The target is a bacterial protein of the nuclear transport factor 2 family. Its site combines helices and strands, with hydrophobic side chains lying among acidic ones.

Target sequence: MTRTEAFEKAWRLAMKGDFTLVDEIYHPDYKATDVTTGIEHNLADDKAVVSSFAEEVTIGPYKTLSESENSLQVHPFSRFKNKEIFNSGKTSITYKEGKIVTQTSTMEDLDYDPSEGQDWNWEDYE

The starting binder is a nanobody: EVQLQASGGGLVQAGGSLRLSCAASGSSPILVIMAWYRQSPGKERELVAKSAGAIISYADSVKGRFTISNDAAKNTVDLQMNSLKPEDTAVYYCNAIYYKNPNPSSNAENVWGQGTQVTVSS

Computed backbone of the complex, before any changes:
Amino acid sequence: MTRTEAFEKAWRLAMKGDFTLVDEIYHPDYKATDVTTGIEHNLADDKAVVSSFAEEVTIGPYKTLSESENSLQVHPFSRFKNKEIFNSGKTSITYKEGKIVTQTSTMEDLDYDPSEGQDWNWEDYE
Amino acid sequence: EVQLQASGGGLVQAGGSLRLSCAASGSSPILVIMAWYRQSPGKERELVAKSAGAIISYADSVKGRFTISNDAAKNTVDLQMNSLKPEDTAVYYCNAIYYKNPNPSSNAENVWGQGTQVTVSS
């Protein structure tokens, strides 16, 4: 299983209330930082955020943007289930001892459906 | 937009208690992380208490004396302050971080309430 596949699976299960893989893949020293605001999050904060959206949002596919020995950058998509609101982003991840130790993300609102004309459908990820 | 209104400050003698309340209003995305900060004259604003879902944390200087709680039905977060000391004298600010999507640490926005003065006399 690639690191992108492990990351996607962990958070897709987390959206369903199963944090077993999240707890496995994250390093105890983990910190996330919002690069625009400087706000720092620990893993408990991240779980709270994901749990708050679990009923409203579908997470789409993750694509690998870049990968090195101790880093990974992925491209997530999401939509609100009952609205035509779509997001995409970039998440940069670093590793320590084979586990995720830092994470930073940027996100943008889309005024179009990113699945349109692509080889995937939102229903595949619900 | 989310707006926060803090209340409950005042003058109290050392050893006394106060309850601060922070009410959220306006149309909003999901408010996930709520906190109380304080700022004494000549010092930087410091975190007092933080609630992130079921996880609650406190500054060492207030552990055992202060309790943060929230009421989702009323959209409020309260800070119960017991055994107050003159060192707790400060302007107290409530803070919320809200999110537009489930990706952690992305597009978070801070919302700050106006401060409420707490003065603890000896």

Numbering runs sequentially along each chain, without an antibody scheme. At the start, the binder's CDR1 and CDR2 loops meet the target's helical stretch from Ala44 to Phe53, while CDR3 also reaches strand residues such as His41 and Met107. All structures and outcomes here come from comparing computed predictions, and none is measured. Each candidate is made from, and judged against, the best design so far, called the template.

Is binding impaired by Asn101Tyr? Not at all; it is predicted to improve, and this candidate becomes the template. In CDR3, the asparagine rests only against the target's Met107. The larger tyrosine also reaches Asn87 and Glu108 and hydrogen bonds to the backbone and side chain of Asp109, which probably explains the gain.

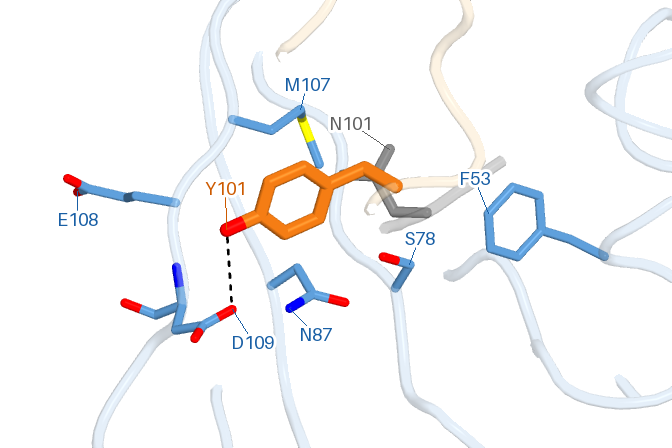
Asn101Tyr, with the old side chain in gray, the new in orange, and target residues including Asn87, Met107 and Asp109 in blue. The close-ups each come from a single predicted structure, whose polar contacts are dashed; the text counts only contacts that most of the models share.

True or false: the Pro104Phe candidate binds less tightly than the template? True, in the prediction. This CDR3 proline touches the target's Asp46 and Val49, whereas phenylalanine reaches Phe7, Trp11, Asp46, Val50 and Gln103. The wider contact may not make up for losing proline's restraint on the loop.

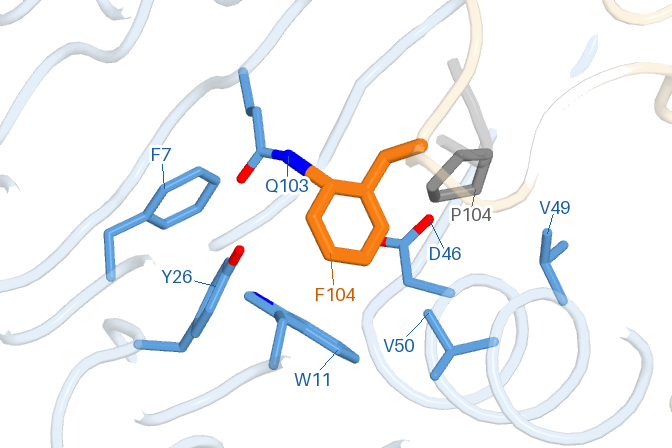
Pro104Phe beside target residues Phe7, Trp11, Asp46 and Val50.

If Ile30Asn and Ile97Lys were made together, would the binder lose grip? No, its modelled grip tightens, and both enter the template. In CDR1, position 30 gives up its contact with the target's Phe53, while nearby Val32 gains one with the target's Ser52. In CDR3, the long lysine lies against the target's Ile39, which isoleucine only grazes. A positive charge may suit this acidic surface, but neither substitution can be credited alone.

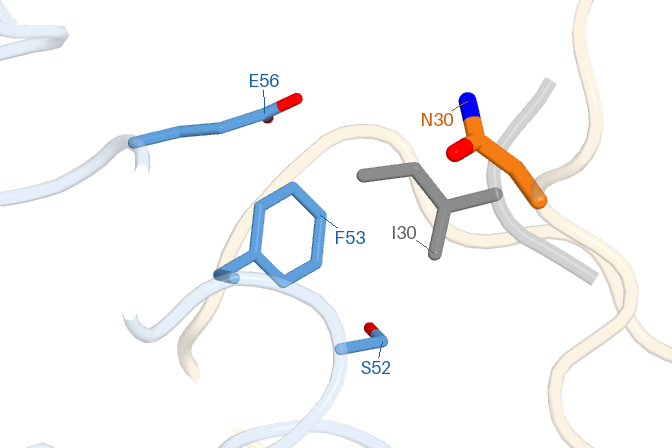
Ile30Asn beside target residues Ser52, Phe53 and Glu56.

Ser105Asn in CDR3: keep or toss? Toss; predicted binding worsens. The serine lightly brushes its surroundings, while asparagine hydrogen bonds to the target's Tyr30 and Asp46 and presses on Ala32 and His41. These added contacts do not explain the loss.

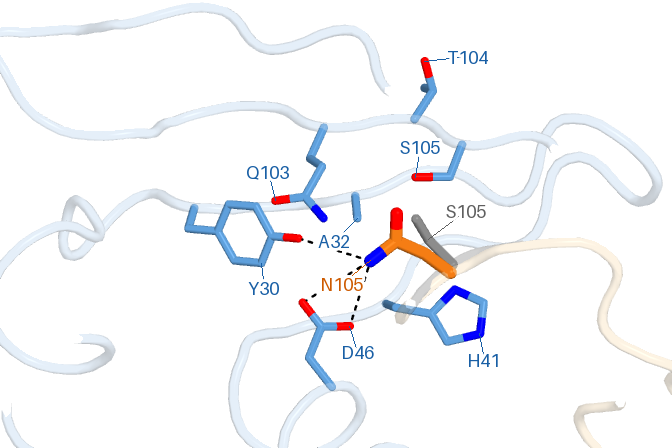
Ser105Asn among target residues Tyr30, Ala32, His41 and Asp46.

Is Asn107Leu a good idea or a bad one? A bad one, as computed binding drops. This CDR3 asparagine hydrogen bonds to the backbone of the target's Met107 and, through its own backbone, to Asp34. With leucine, those bonds give way to a faint touch on Asp34, suggesting that a polar residue fits better here.

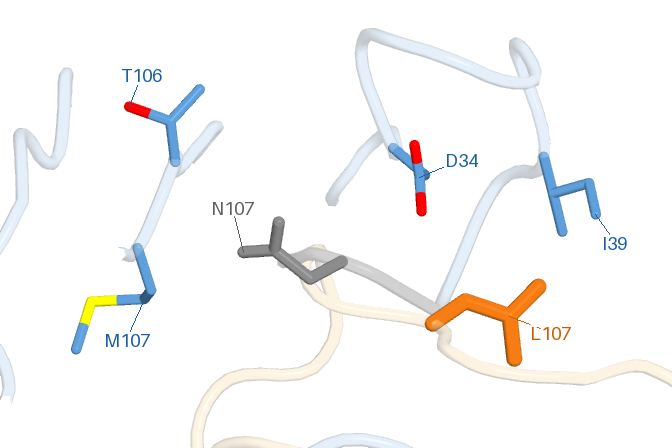
Asn107Leu near target residues Asp34 and Met107.

Does Tyr101Asn impair binding? Yes, the reversal is predicted to weaken it, so tyrosine stays. Asparagine keeps the target's Met107 but loses Asn87, Glu108 and Asp109. New hydrogen bonds from the binder's Pro104 and Ser105 apparently cannot replace the ring's reach.

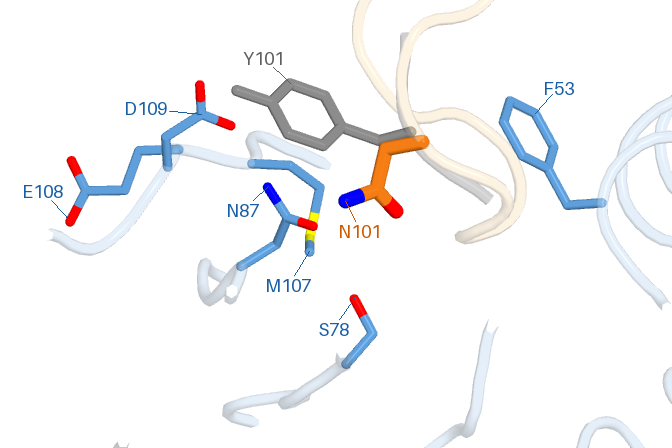
Tyr101Asn near target residues Asn87, Met107, Glu108 and Asp109.

True or false: Asn103Glu makes the binder hold less tightly? False; predicted binding is roughly equal, and the template is unchanged. Both residues touch the target's Met107 from CDR3, but glutamate also hydrogen bonds to Tyr62 and Thr91 and meets Pro76. The cost of stripping water from its charge may cancel these gains.

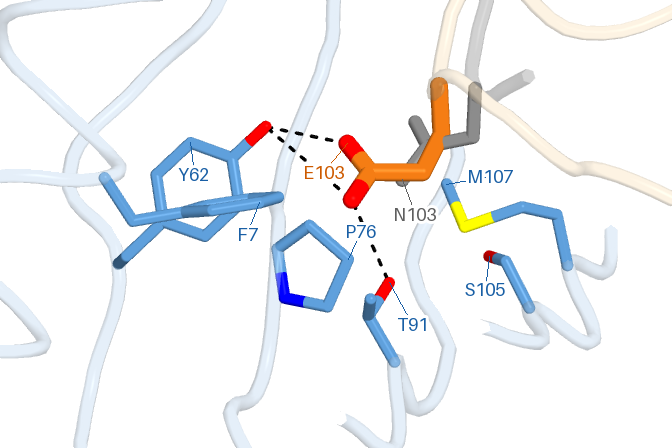
Asn103Glu among target residues Tyr62, Pro76, Thr91 and Met107.

Would a candidate carrying Ile33His and Ala108Tyr lose grip? Yes, its grip is expected to loosen. In CDR1, histidine keeps isoleucine's contact with the target's Asp45 and adds a hydrogen bond. In CDR3, tyrosine leans on the target's Asp34 but lacks alanine's backbone hydrogen bond to it. The binder's Tyr99 also parts from the target's His41, so the added bulk may shift the loop, though the blame cannot be divided.

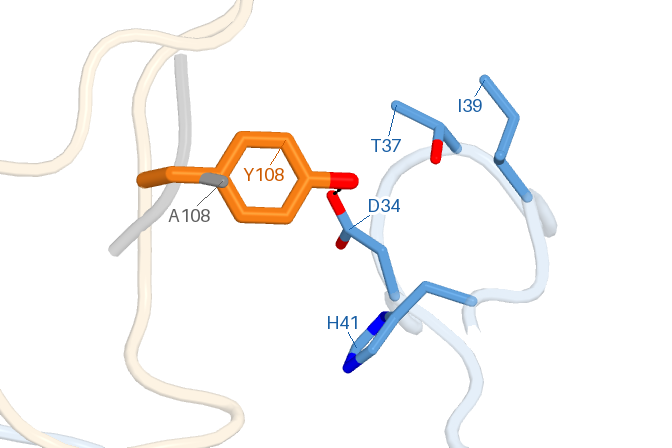
Ala108Tyr beside target residues Asp34, Thr37, Ile39 and His41.

Tyr99His with Ser105Asn: keep or toss? Toss; modelled binding is far worse. Histidine at CDR3 position 99 still meets the target's Val49 and Phe53, but loses tyrosine's packing and hydrogen bond with His41. Position 105 makes only glancing contacts before and after, and the binder's Lys97 and Ala108 lose their holds. Since Ser105Asn alone costs less, the shorter ring at 99 probably adds to the damage.

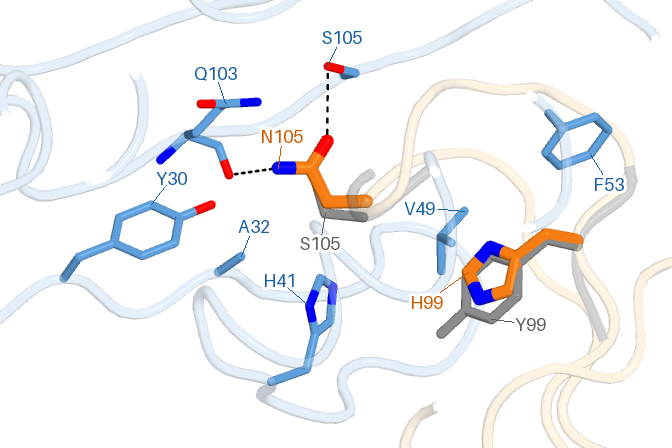
Tyr99His and Ser105Asn with target residues His41, Val49, Phe53 and Gln103.

What about Ala52Leu in CDR2, good idea or bad? Bad; predicted binding falls sharply. Alanine just skims the target's Ala44, Asp45 and Ala48. Leucine settles on Ala48, but the binder's Val32 loses the target's Ala48 and Ser52, and its Ile33 loses Asp45. Despite new contacts elsewhere, the larger side chain seems to wedge CDR1 out of place.

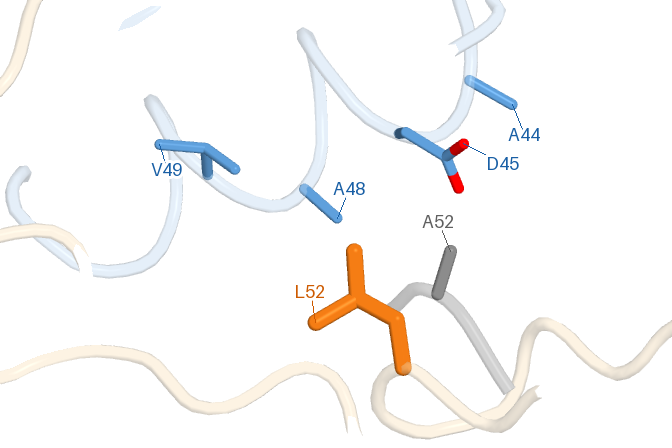
Ala52Leu facing target residues Ala44, Asp45, Ala48 and Val49.

Is binding impaired by Lys100Trp with Ser106Glu? Yes, according to the prediction. Tryptophan trades lysine's salt bridge with the target's Asp109 for faint contact with Phe53 and Phe80, and glutamate loosens serine's contact with the target's Ser105. Both substitutions make CDR3 more negative, which plausibly suits this acidic site poorly.

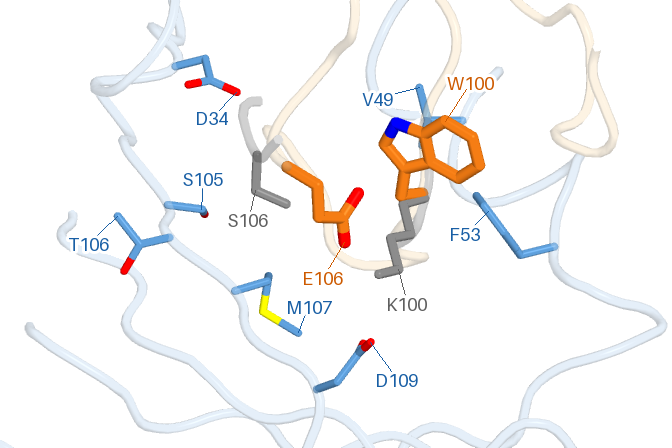
Lys100Trp and Ser106Glu with target residues Asp34, Phe53, Ser105 and Asp109.

True or false: the Val32Pro candidate binds less tightly than the template? False; it is predicted to bind more tightly and becomes the new template. Proline touches the same target residues as valine, namely Ala48, Val49 and Ser52, so the contacts do not explain the gain. Its ring may steady CDR1 in a shape that fits the helix.

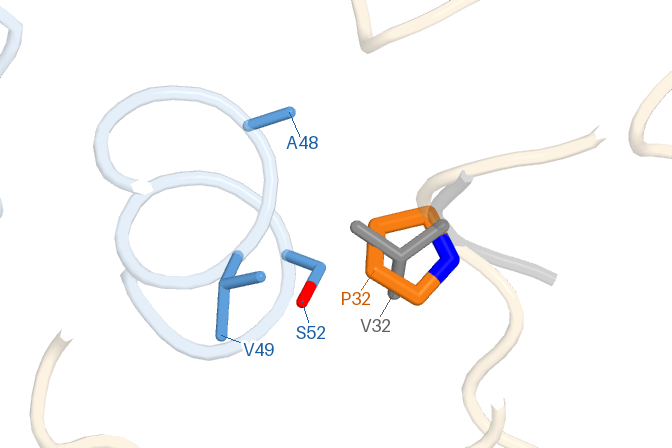
Val32Pro against target residues Ala48, Val49 and Ser52.

If Tyr101Glu and Ser106Arg were combined, would the grip slacken? Yes, the computed grip loosens greatly. Glutamate retains only the target's Met107 from tyrosine's network, and the binder's Lys100 loses its salt bridge. Arginine rests on that same methionine, which serine only brushes. Repulsion between the new glutamate and the target's Glu108 and Asp109 is plausible, although arginine may share the blame.

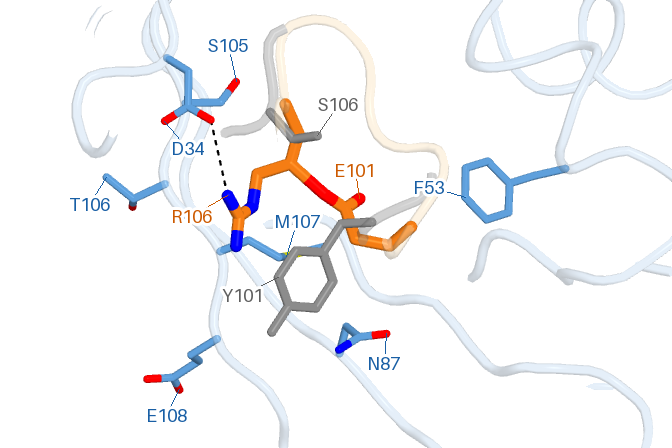
Tyr101Glu and Ser106Arg near target residues Asn87, Met107 and Glu108.

Ser105Thr: keep or toss? Toss; binding is expected to worsen. In the current template, this serine hydrogen bonds to the target's Tyr30, Asp46 and Gln103. Threonine loses those bonds and rests on Ala32 instead, perhaps because its extra methyl group keeps the hydroxyl from seating.

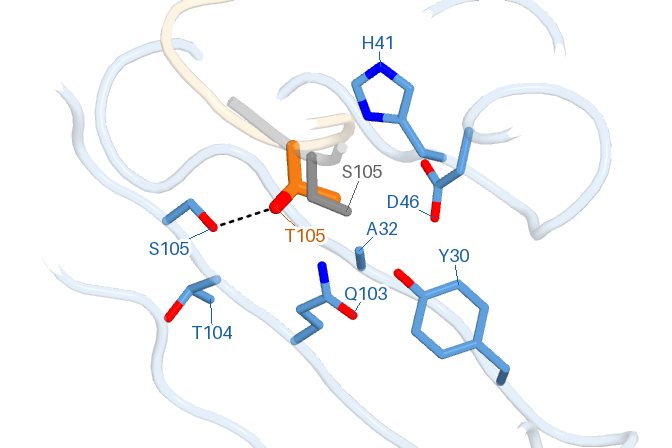
Ser105Thr among target residues Tyr30, Ala32, Asp46 and Gln103.

Is Ser105Asn a good or bad idea now that Pro32 is present? Bad; predicted affinity drops again. Asparagine keeps a hydrogen bond to the target's Asp46 and touches Ala32, but gives up serine's bonds to Tyr30 and Gln103. Taken with threonine, this suggests a polar niche sized for serine.

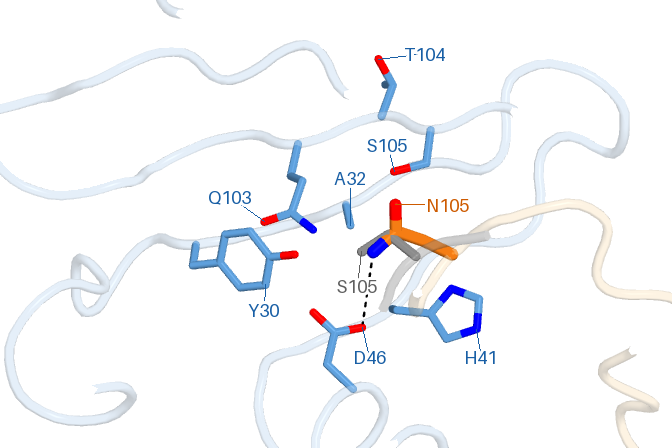
Ser105Asn beside target residues Tyr30, Ala32, Asp46 and Gln103.

Do Tyr101Asn and Asn103Ser together impair binding? Yes, modelled binding weakens. Position 101 is left with just a hydrogen bond to the target's Asn87, while position 103 keeps the target's Met107 but loses its bond to Tyr62. The binder's Lys100 salt bridge also disappears. Removing tyrosine is already harmful alone, so the serine's own effect is unclear.

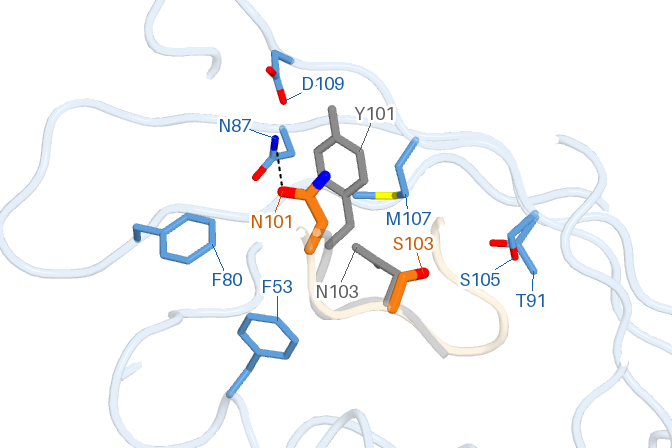
Tyr101Asn and Asn103Ser near target residues Asn87, Met107 and Asp109.

True or false: Pro102Ala with Pro104Asp binds less tightly than the template? True, and by a wide predicted margin. Alanine keeps the target's Phe53 but loses Val57 and Phe80. Aspartate leaves the target's Trp11, Asp46 and Val50 and lies against its Ser105 and Met107. Lost hydrophobic contact, a looser CDR3 and repulsion from Asp46 could all contribute.

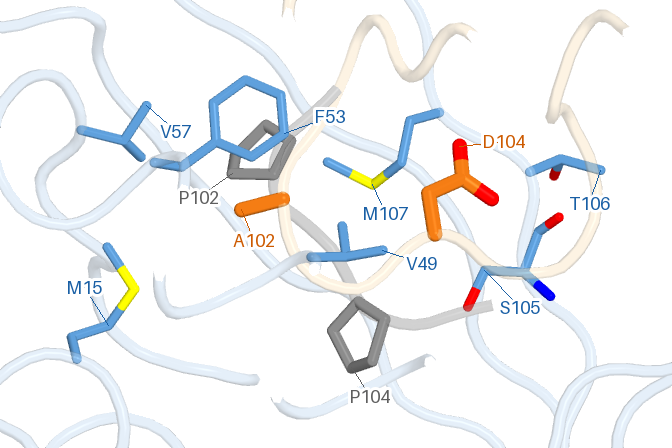
Pro102Ala and Pro104Asp with target residues Phe53, Val57, Ser105 and Met107.

The best design overall carries Ile30Asn, Val32Pro, Ile97Lys and Asn101Tyr. It is predicted to bind far better than the starting nanobody, with moderate confidence in the modelled interface.

Final sequence: EVQLQASGGGLVQAGGSLRLSCAASGSSPNLPIMAWYRQSPGKERELVAKSAGAIISYADSVKGRFTISNDAAKNTVDLQMNSLKPEDTAVYYCNAKYYKYPNPSSNAENVWGQGTQVTVSS

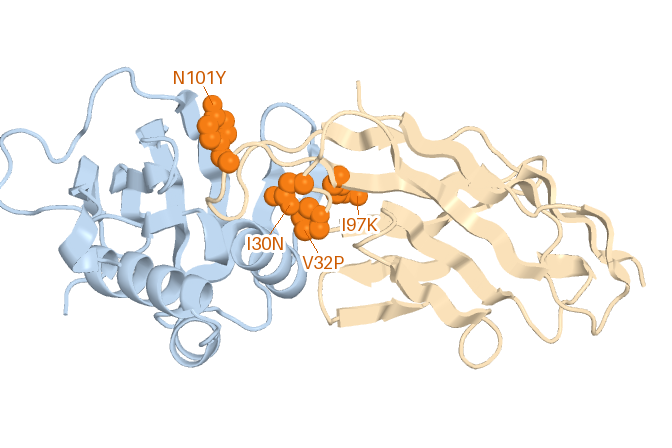
The final complex, with the target in pale blue, the binder in pale orange and the substituted side chains as orange spheres.

For this target, the predictions favor a binder led by CDR3. Tyrosines that both pack and hydrogen bond suit position 101, facing the target's Asn87 and Met107 to Asp109, and probably position 99, facing His41. Prolines at 102 and 104 cover hydrophobic patches, a small serine fits 105, and a polar asparagine suits 107. Lysines at 50 and 100 pair with the target's Asp45 and Asp109. Along the target's helix, proline is favored at binder position 32 and a small residue at 52, while the binder's Asn30 and Lys97 are supported only as a pair.

The predictions argue against extra bulk at binder positions 52, 104 and 105, and against replacing Tyr101. Acidic residues at 101, 104 and 106 also look unfavorable, though each appears only alongside another substitution. Added contacts alone are a poor guide, so check what a new side chain displaces as well as what it touches.